Scientist: The target is a lipocalin-like domain-containing protein from Leeuwenhoekiella: MLLTSNLNSCADQDLDDSVPAGEYSGTFEVTYPDGTTHDSPVTVTFEAGKTYSATGNEDRYPAGGSGTYTITDNQFKFSDENFWTAEFDWGLILNGNYAYTYKNKQLRLTKGGKDSATYTYTLNAE

The starting nanobody, numbered sequentially along its chain, is: QVQLVETGGGLVQPGGSLRLSCTASGFDFDNYYLTWYRQAPGKQRELVAVIKSTTGRTNYTDSVRGRFTISRDNTKNMVYLQMNSLKPEDTAVYYCNVDFLYSWGQGTQVTVSS

Predicted starting complex, target first:
């Protein structure tokens, strides 16, 4: 019996709904229920072994984060492992479960809704 | 359906204690920051305490550090806030939340007055 060593010689044939590992850069945006909006550049790096790191800035829009992730049918799940102060909006951390789309090398992550803040990452594969 | 319901508020004298409870249903506590917020009349809602559900790591806003303790019981889907040495400035409606929840419940009123 032949054991099939189905070596993926290139990542463009990945059949799961995962986002390819690598560096992604783009824009973070938050909109609060009172209409206040912040946006800024952001980089999120996905590594082999399903770890991630995301940049934050001094104003915490976004706060950043790092840890492990998993991807399911319609959710990108982040588990942040850092220590944070208690004096800011913790939705600004890249943590928890985001709705996502991945098309044309663009990853879009969204958490939140109409009655709460909405946190959006719009990222392009490098 | 995700639901978070706060209980345990009341009227208490300065220096007293209260224990707030938050009952969660409709989701697994795994992989989230669990929080208590408060809102005094005419003020913005502010974060009070947070616990990472997986590790039990906590943090607090400075005005409550050493007086309040957040805890959770993942098997019962409960989040707690033990409030000791209460002061009039702790008077507020207290809300529990998670880092993905889109709306606020009715909260539980805590009033510290002599």
């Amino acid at each position: 019996m032949l054991l099939t060593s189905n070596l993926n010689s290139c990542a463009d044939q990945d059949l799961d709904d995962s986002v390819p590992a690598g560096e992604y850069s783009g824009t973070f945006e938050v909109t609060y229920p009172d209409g206040t909006t912040h946006d800024s550049p952001v980089t999120v790096t996905f590594e082999a072994g399903k770890t991630y790191s995301a940049t934050g800035n001094e104003d915490r829009y976004p706060a950043g984060g790092s840890g492990t992730y998993t991807i399911t049918d319609n959710q990108f799940k982040f588990s942040d492992e850092n220590f944070w102060t208690a004096e800011f909006d913790w939705g600004l951390i890249l943590n928890g479960n985001y709705a996502y789309t991945y098309k044309n090398k663009q990853l879009r992550l969204t958490k939140g809704g109409k009655d709460s803040a909405t946190y959006t990452y719009t990222l392009n594969a490098e | 359906q995700v639901q978070l319901v706060e209980t345990g508020g009341g009227l208490v004298q300065p220096g007293g204690s209260l224990r707030l409870s938050c009952t969660a249903s409709g989701f697994d506590f795994d992989n989230y920051y669990l929080t208590w917020y408060r809102q005094a009349p005419g003020k913005q809602r502010e974060l009070v305490a947070v616990i990472k559900s997986t590790t039990g790591r906590t943090n607090y806003t400075d005005s409550v550090r050493g007086r309040f303790t957040i805890s959770r019981d993942n098997t019962k889907n409960m989040v707690y806030l033990q409030m000791n040495s209460l002061k009039p400035e702790d008077t507020a409606v207290y809300y529990c939340n998670v880092d993905f929840l889109y709306s606020w419940g009715q909260g539980t009123q805590v009033t510290v007055s002599s």

Colleague: All structures and binding effects here are computed estimates that experiments would have to confirm.

Scientist: For binding, is the variant with histidine in place of Asp99 and phenylalanine in place of Leu101 an improvement or a regression?

Colleague: A predicted regression, so the starting design remains the incumbent. In the binder's CDR3, Asp99 hydrogen-bonds to target Asn95, while Leu101 grazes target Ser116. With both rings installed, no reliable pose emerges. Lost charge or added bulk could be responsible.

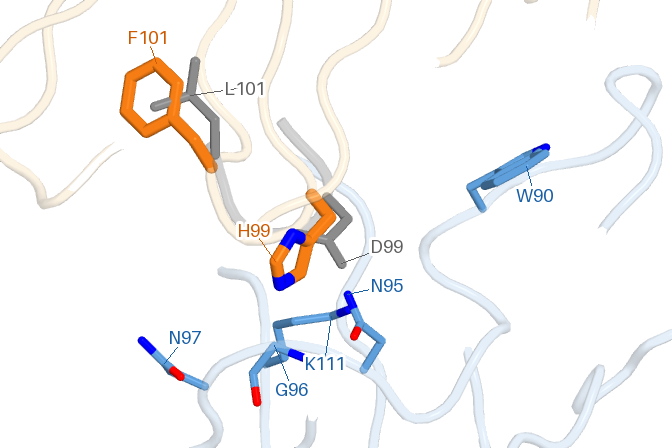
Histidine in place of Asp99 and phenylalanine in place of Leu101 near target Asn95 and Lys111, with old side chains gray, new ones orange and target residues blue. Dashes in these pictures mark polar contacts in a single prediction; a bond that most other predictions lack is treated as absent in the text.

Scientist: Are asparagine in place of Asp99 and glycine in place of Phe100 bad news for binding?

Colleague: Yes, predicted binding suffers. The binder's placement becomes uncertain. Asparagine keeps aspartate's shape but drops its charge. Phe100 has no stable target contact to lose, though glycine there might loosen CDR3.

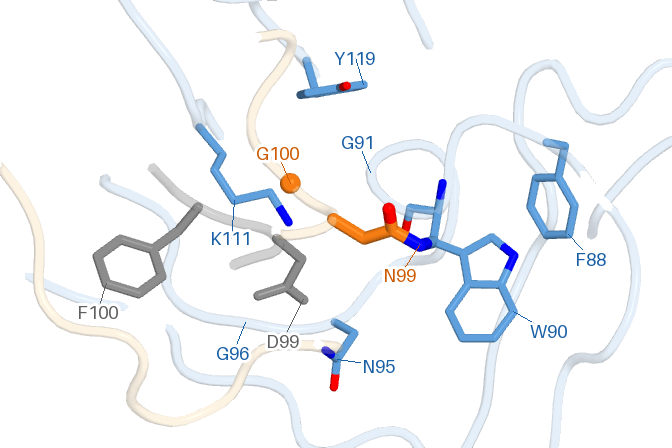
Asparagine in place of Asp99 and glycine in place of Phe100, near target Trp90 and Asn95.

Scientist: Does the nanobody bind better with alanine in place of Lys52, serine in place of Thr55 and serine in place of Asp99?

Colleague: No, it is predicted to bind far worse. In CDR2, Lys52 hydrogen-bonds to the target's Asp80 backbone and Asn95, while Thr55 makes no lasting contact. The variant has no dependable pose, perhaps because shortening Lys52 and Asp99 together undermines the bonding around target Asn95.

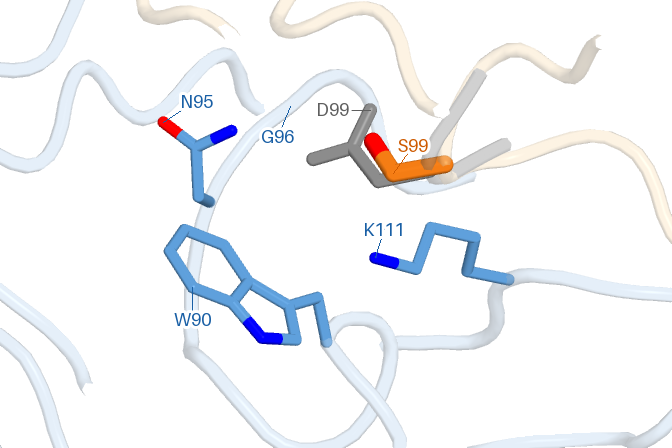
Serine in place of Asp99, overlaid on the incumbent's pose near target Asn95 and Gly96.

Scientist: What verdict would you give threonine in place of Asp99, arginine in place of Leu101 and serine in place of Tyr102?

Colleague: Unfavourable; computed binding drops sharply. Leu101 and Tyr102 only brush target Ser116, and the new contacts cannot be assigned. CDR3 loses an acid and gains a base, which may sit poorly near target Lys111.

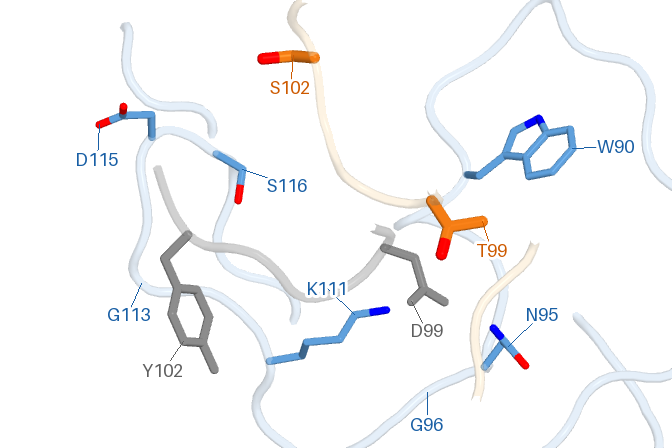
Threonine in place of Asp99 and serine in place of Tyr102, near target Asn95, Lys111 and Ser116.

Scientist: Do asparagine in place of Tyr32 and aspartate in place of Leu101 make an improvement or a regression?

Colleague: A large predicted improvement, and this becomes the incumbent. In CDR1, Tyr32 lies against target Gly96 and Asn97 and hydrogen-bonds to the latter. Asn32 merely grazes target Lys77, and Asp101 has no steady partner, so their own contacts explain little.

The gain may come from a shift in pose. Binder Asn31 trades its hydrogen bond to the target's Phe78 backbone for bonds to Ser79 and Glu81, and binder Asp99 settles against target Gly96. Binder Lys52 and Arg57 lose their bonds to target Asn95 and Glu81, respectively.

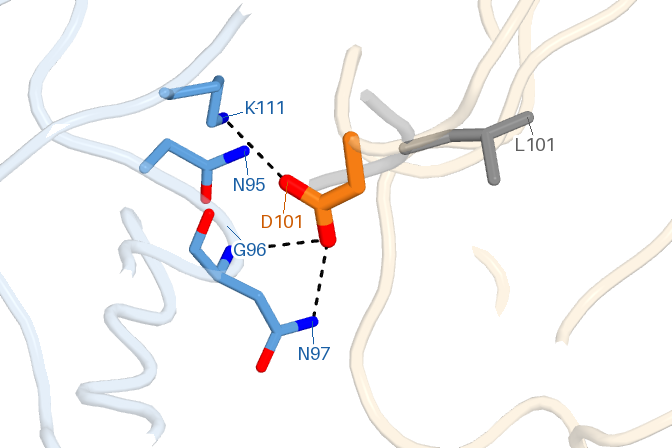
Aspartate in place of Leu101 near target Asn97 and Lys111, with the old binder overlaid on the new pose.

Scientist: Frankly, are methionine in place of Leu34 and threonine in place of Asn59 bad news?

Colleague: Yes, modelled binding suffers badly. In CDR2, Asn59 touches target Phe83 and hydrogen-bonds to the Trp84 backbone, whereas threonine rests against target Ala86 and Trp90. Neither residue at CDR1 position 34 holds the target, yet binder Asn31 loses its new bonds. Either change could be responsible.

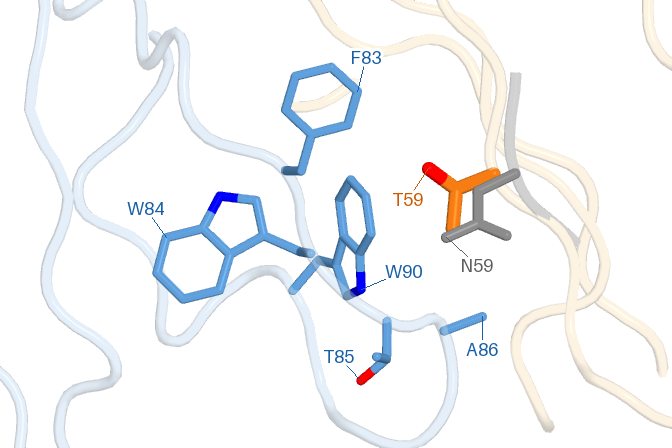
Threonine in place of Asn59, near target Phe83, Trp84, Ala86 and Trp90.

Scientist: Is binding better with serine in place of both Thr54 and Thr55?

Colleague: No, it is predicted to be about the same, so the threonines stay. Neither CDR2 position engages the target steadily, before or after, which may explain the tolerance. Binder Asn31 loses its bond to target Ser79, and Asn59 its contact with target Phe83, without evident cost.

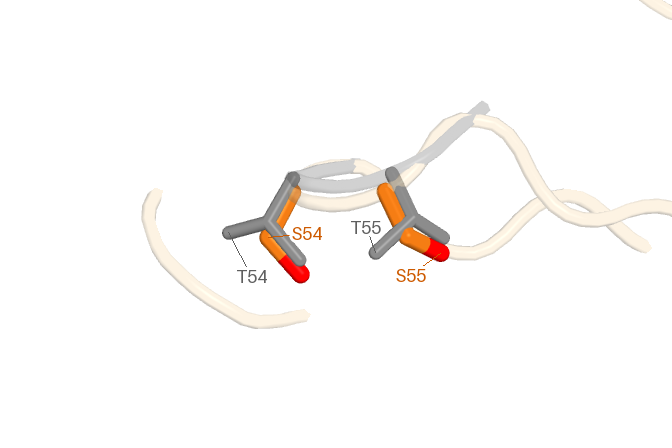
Serine in place of Thr54 and Thr55, with no target residue close enough to draw.

Scientist: Your verdict on glycine in place of Arg57 and arginine in place of Asp99?

Colleague: Unfavourable; expected binding falls steeply. Arg57 in CDR2 leans on target Phe83, while Asp99 engages target Asn95, Gly96 and Lys111. No trustworthy pose remains. Glycine offers no side chain for packing, and Arg99 would probably repel that lysine.

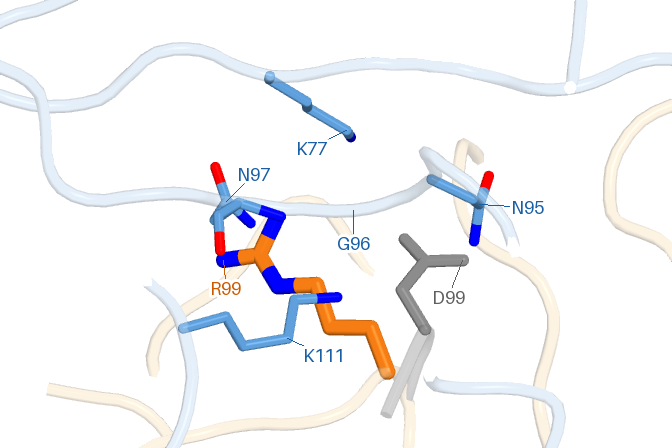
Arginine in place of Asp99, overlaid on the incumbent's pose near target Lys77, Asn95 and Lys111.

Scientist: Take methionine in place of Arg57, tyrosine in place of Phe100 and glutamate in place of Asp101. Improvement or regression?

Colleague: A large computed regression. Phe100 contacts target Gly91 and Tyr119, whereas tyrosine lies along target Glu87 through Trp90, hydrogen-bonding to Glu87. Met57 only skims target Glu81, and Glu101 target Ser116. The pose shifts, and binder Asn31 leaves target Ser79 and Glu81 for Phe78 and Gly96. The new contacts apparently fail to compensate.

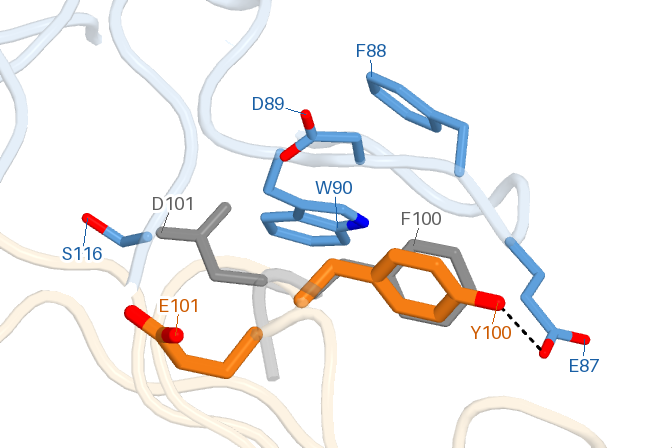
Tyrosine in place of Phe100 and glutamate in place of Asp101, near target Glu87, Trp90 and Ser116.

Scientist: Are aspartate in place of Phe29, lysine in place of Thr58 and threonine in place of Asn59 bad news?

Colleague: No, good news: predicted binding rises, and all three join the incumbent. In CDR1, Phe29 has no stable partner, but aspartate forms a salt bridge with target Lys77. Position 58 stays out of contact, and Thr59 again exchanges target Phe83 and Trp84 for Ala86 and Trp90. The salt bridge plausibly helps, though it is not isolated. Thr59 now features in both a loss and a gain, so its companions seem to matter.

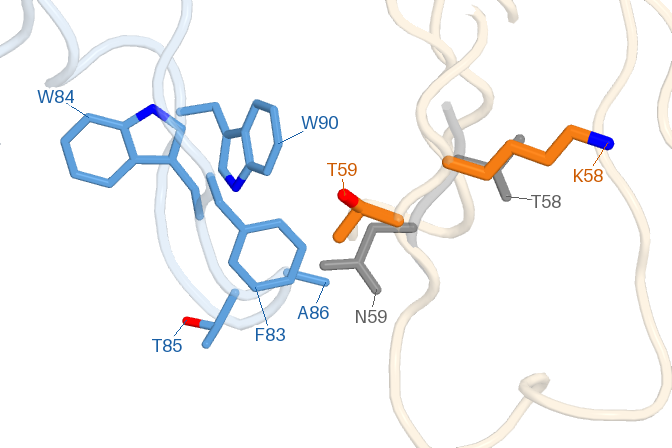
Threonine in place of Asn59 and lysine in place of Thr58, near target Phe83, Ala86 and Trp90.

Scientist: Does it bind better with arginine in place of Asn31 and phenylalanine in place of Asp99?

Colleague: No, far worse by prediction. Asn31 bonds to target Ser79 and Glu81, and in this incumbent Asp99 also forms a salt bridge with target Lys77. The variant cannot be placed reliably. Phenylalanine cannot supply that charge pairing, and arginine may be too long for Asn31's niche.

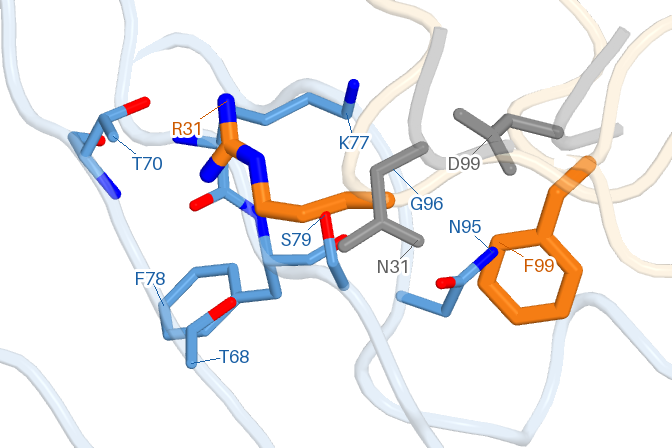
Arginine in place of Asn31 and phenylalanine in place of Asp99, overlaid near target Lys77, Ser79 and Asn95.

Scientist: How would you judge tryptophan in place of Tyr33 and alanine in place of Asp101?

Colleague: Unfavourably; modelled binding goes far down. Tyr33 in CDR1 hydrogen-bonds to target Asp80 and Asn82 while nestling against Trp90 and Asn95. Binder Asp101 by now bonds to target Asn97 and forms a salt bridge with Lys111. Removing both hydroxyl and carboxylate may explain why no clear pose appears.

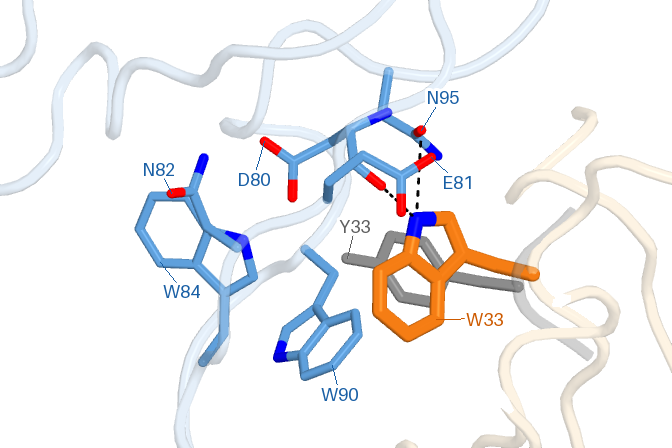
Tryptophan in place of Tyr33, near target Asp80, Asn82 and Trp90.

Scientist: And tryptophan in place of Tyr33 with asparagine in place of Asp99: improvement or regression?

Colleague: A predicted regression. Tryptophan fits against target Asp80, Trp84, Trp90, Ile93 and Asn95 but makes none of tyrosine's hydrogen bonds. Asn99 keeps the contacts with target Gly96 and Lys111, losing the Lys77 salt bridge and the Asn95 bond. Binder Asn31 also rearranges. Broader packing seems not to repay the polar losses.

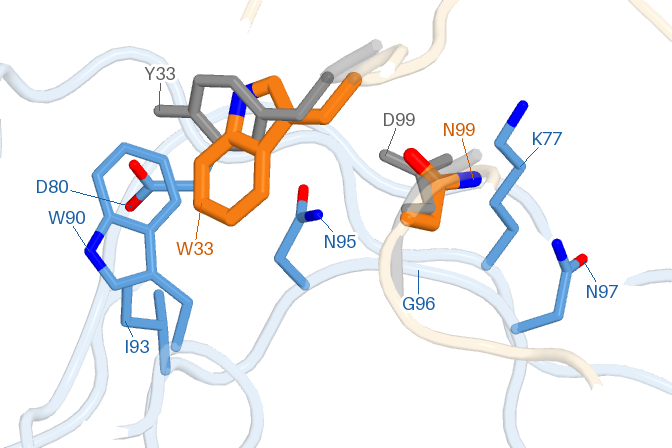
Tryptophan in place of Tyr33 and asparagine in place of Asp99, near target Lys77, Asp80 and Trp90.

Scientist: Honestly, do phenylalanine in place of Thr59 and tyrosine in place of Phe100 spell trouble?

Colleague: Yes, computed binding suffers heavily. Position 59 leaves target Ala86 and Trp90 for Phe83. Tyr100 keeps phenylalanine's contact with target Trp90 and adds Glu87 and Phe88. As in the earlier Tyr100 variant, the pose shifts and binder Asn31 loses target Ser79 and Glu81. Tyrosine's hydrogen bond to target Glu87 may be drawing the binder out of position.

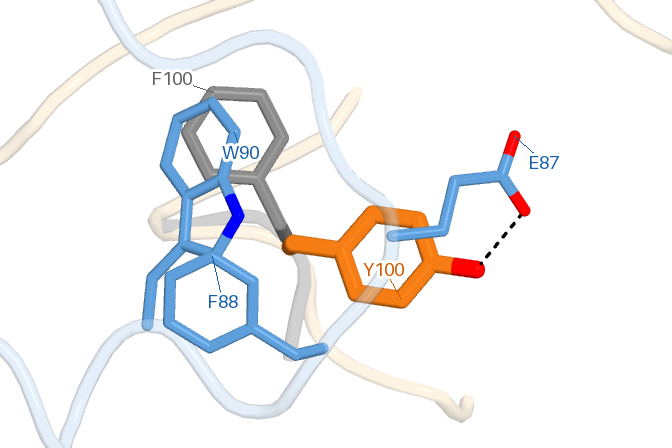
Tyrosine in place of Phe100 near target Glu87, Phe88 and Trp90, with the old binder overlaid on the new pose.

Scientist: Is binding better with glutamine in place of Asp29 and valine in place of Tyr33?

Colleague: No, it is expected to be much worse. The pose is unresolved, but neutral glutamine cannot form the salt bridge with target Lys77, and valine lacks the reach and hydroxyl that tyrosine brings to target Asp80 and Asn82. Both losses could contribute.

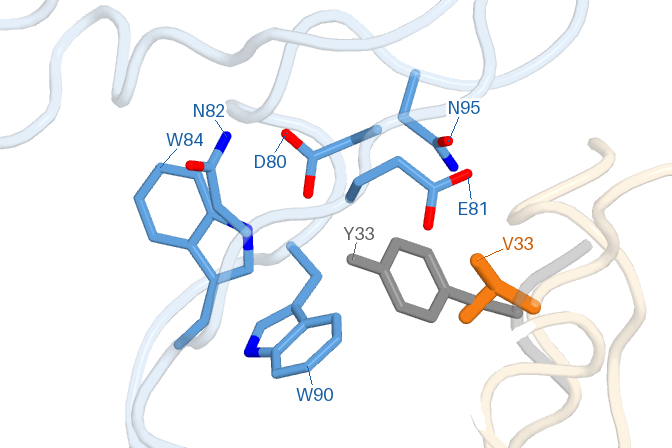
Valine in place of Tyr33, overlaid on the incumbent's pose near target Asp80, Asn82 and Trp90.

Scientist: What is the verdict on serine in place of Thr54, lysine in place of Arg57 and asparagine in place of Thr59?

Colleague: Unfavourable; predicted binding plunges. Thr54 hardly reaches target Glu81, but Arg57 now bonds to the target's Glu81 and Asn82 backbones, and Thr59 meets target Ala86 and Trp90. Lysine may not reproduce arginine's bonding. With no reliable pose, the large cost of such mild changes remains unexplained.

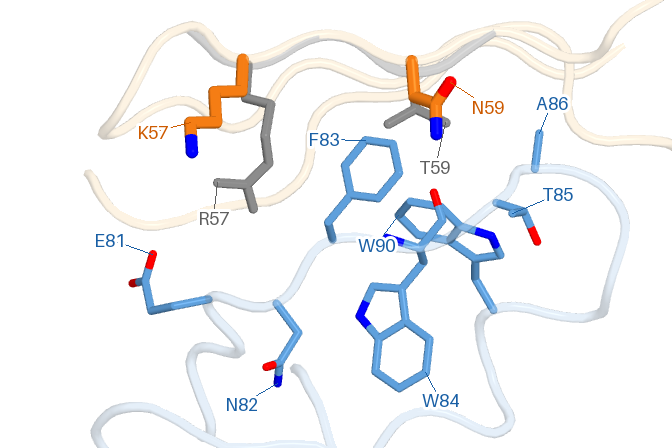
Lysine in place of Arg57 and asparagine in place of Thr59, overlaid near target Glu81, Phe83 and Trp90.

Scientist: Are histidine in place of Arg57 and aspartate in place of Tyr102 an improvement or a regression?

Colleague: A predicted improvement, and both enter the incumbent. His57 gives up arginine's bonds to the target backbone but still lies against target Phe83. In CDR3, Tyr102 only grazes target Asn97, whereas aspartate meets target Gly112 and hydrogen-bonds to Ser116. Binder Asn31 gains a backbone bond to target Lys77, while framework Leu47 loses target Ala86. A short hydrogen-bond acceptor may suit position 102, though the two changes are not separated.

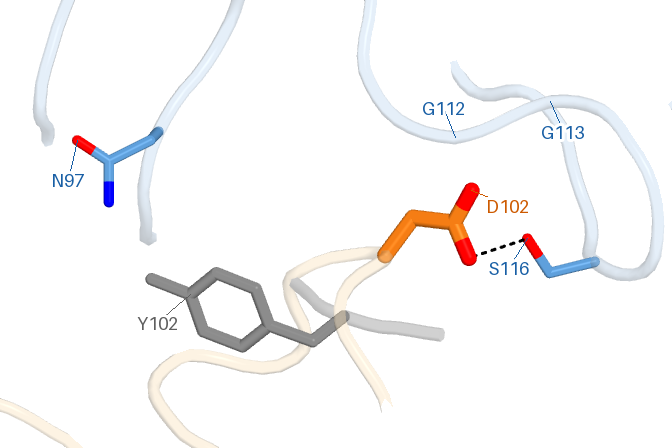
Aspartate in place of Tyr102, near target Asn97, Gly112 and Ser116.

Scientist: Are aspartate in place of Asn31 and histidine in place of Tyr33 bad news?

Colleague: Yes, modelled binding suffers greatly. No convincing pose forms. Asn31 hydrogen-bonds to target Glu81, which aspartate would probably repel, and histidine may be too short to reproduce Tyr33's bonds to target Asp80 and Asn82.

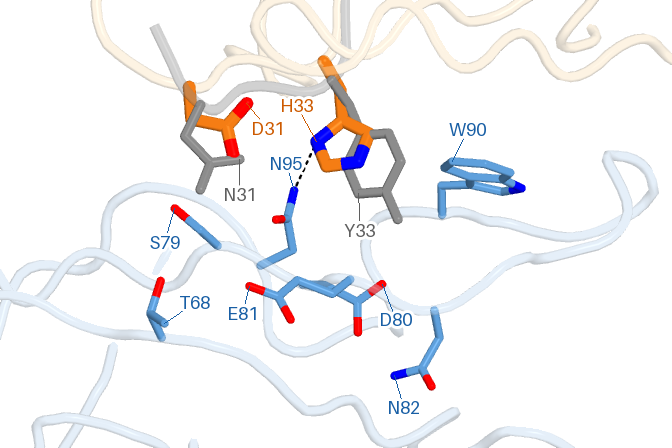
Aspartate in place of Asn31 and histidine in place of Tyr33, near target Ser79, Asp80 and Glu81.

Scientist: Does it bind better with tyrosine in place of Asn31 and threonine in place of Tyr33?

Colleague: No, the prediction is far worse. Its placement is again uncertain. A ring at position 31 may crowd target Ser79 and Glu81, where asparagine fits, while threonine probably leaves a gap beside target Asp80, Trp90 and Asn95.

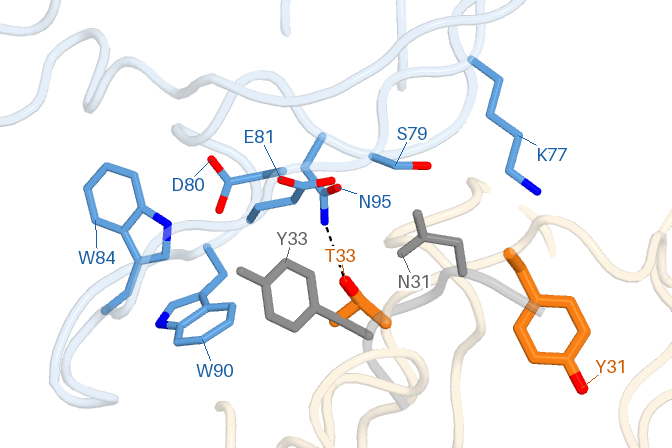
Tyrosine in place of Asn31 and threonine in place of Tyr33, near target Ser79, Asp80 and Trp90.

Scientist: Which design comes out best overall?

Colleague: The incumbent carrying Asp29, Asn32, His57, Lys58, Thr59, Asp101 and Asp102. It has a confidently modelled interface and is predicted to bind far better than the start: QVQLVETGGGLVQPGGSLRLSCTASGFDDDNNYLTWYRQAPGKQRELVAVIKSTTGHKTYTDSVRGRFTISRDNTKNMVYLQMNSLKPEDTAVYYCNVDFDDSWGQGTQVTVSS

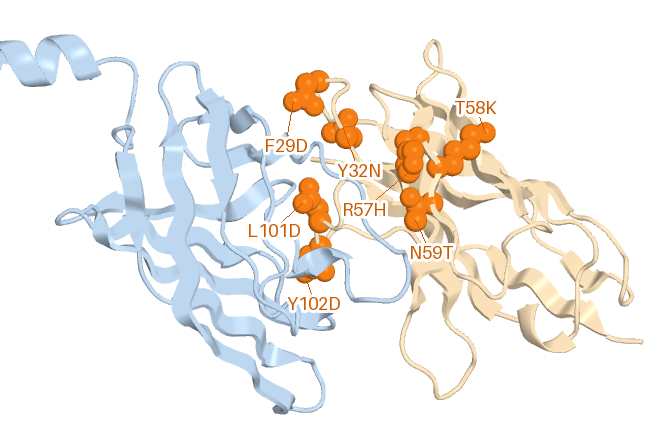
The whole final complex, with the target pale blue, the binder pale orange and side chains that differ from the start as orange spheres.

Scientist: So what does this target want from a binder?

Colleague: The predictions favour short acidic side chains facing its lysines: binder Asp29 and Asp99 at target Lys77, and binder Asp101 at target Lys111. Asp99, Asp101 and Asp102 also hydrogen-bond to target Asn95, Asn97 and Ser116, respectively.

Along the target's acidic stretch from Ser79 to Asn82, they favour hydrogen-bond donors on the binder: a small neutral amide at 31, tyrosine's ring and hydroxyl at 33, and Lys52, which pairs with target Glu81. Target Trp90 takes nonpolar packing from binder Tyr33, Leu47, Val50, Thr59 and Phe100, while target Phe83 accepts histidine or arginine at binder position 57. The binder's positions 54 and 55 tolerate serine.

The predictions argue against replacing the binder's Asn31, Tyr33 or Asp99, or putting tyrosine at 100. Every such variant loses predicted binding, although each carries other changes too. They also favour preserving this polar network over adding bulky side chains that make new contacts at its expense.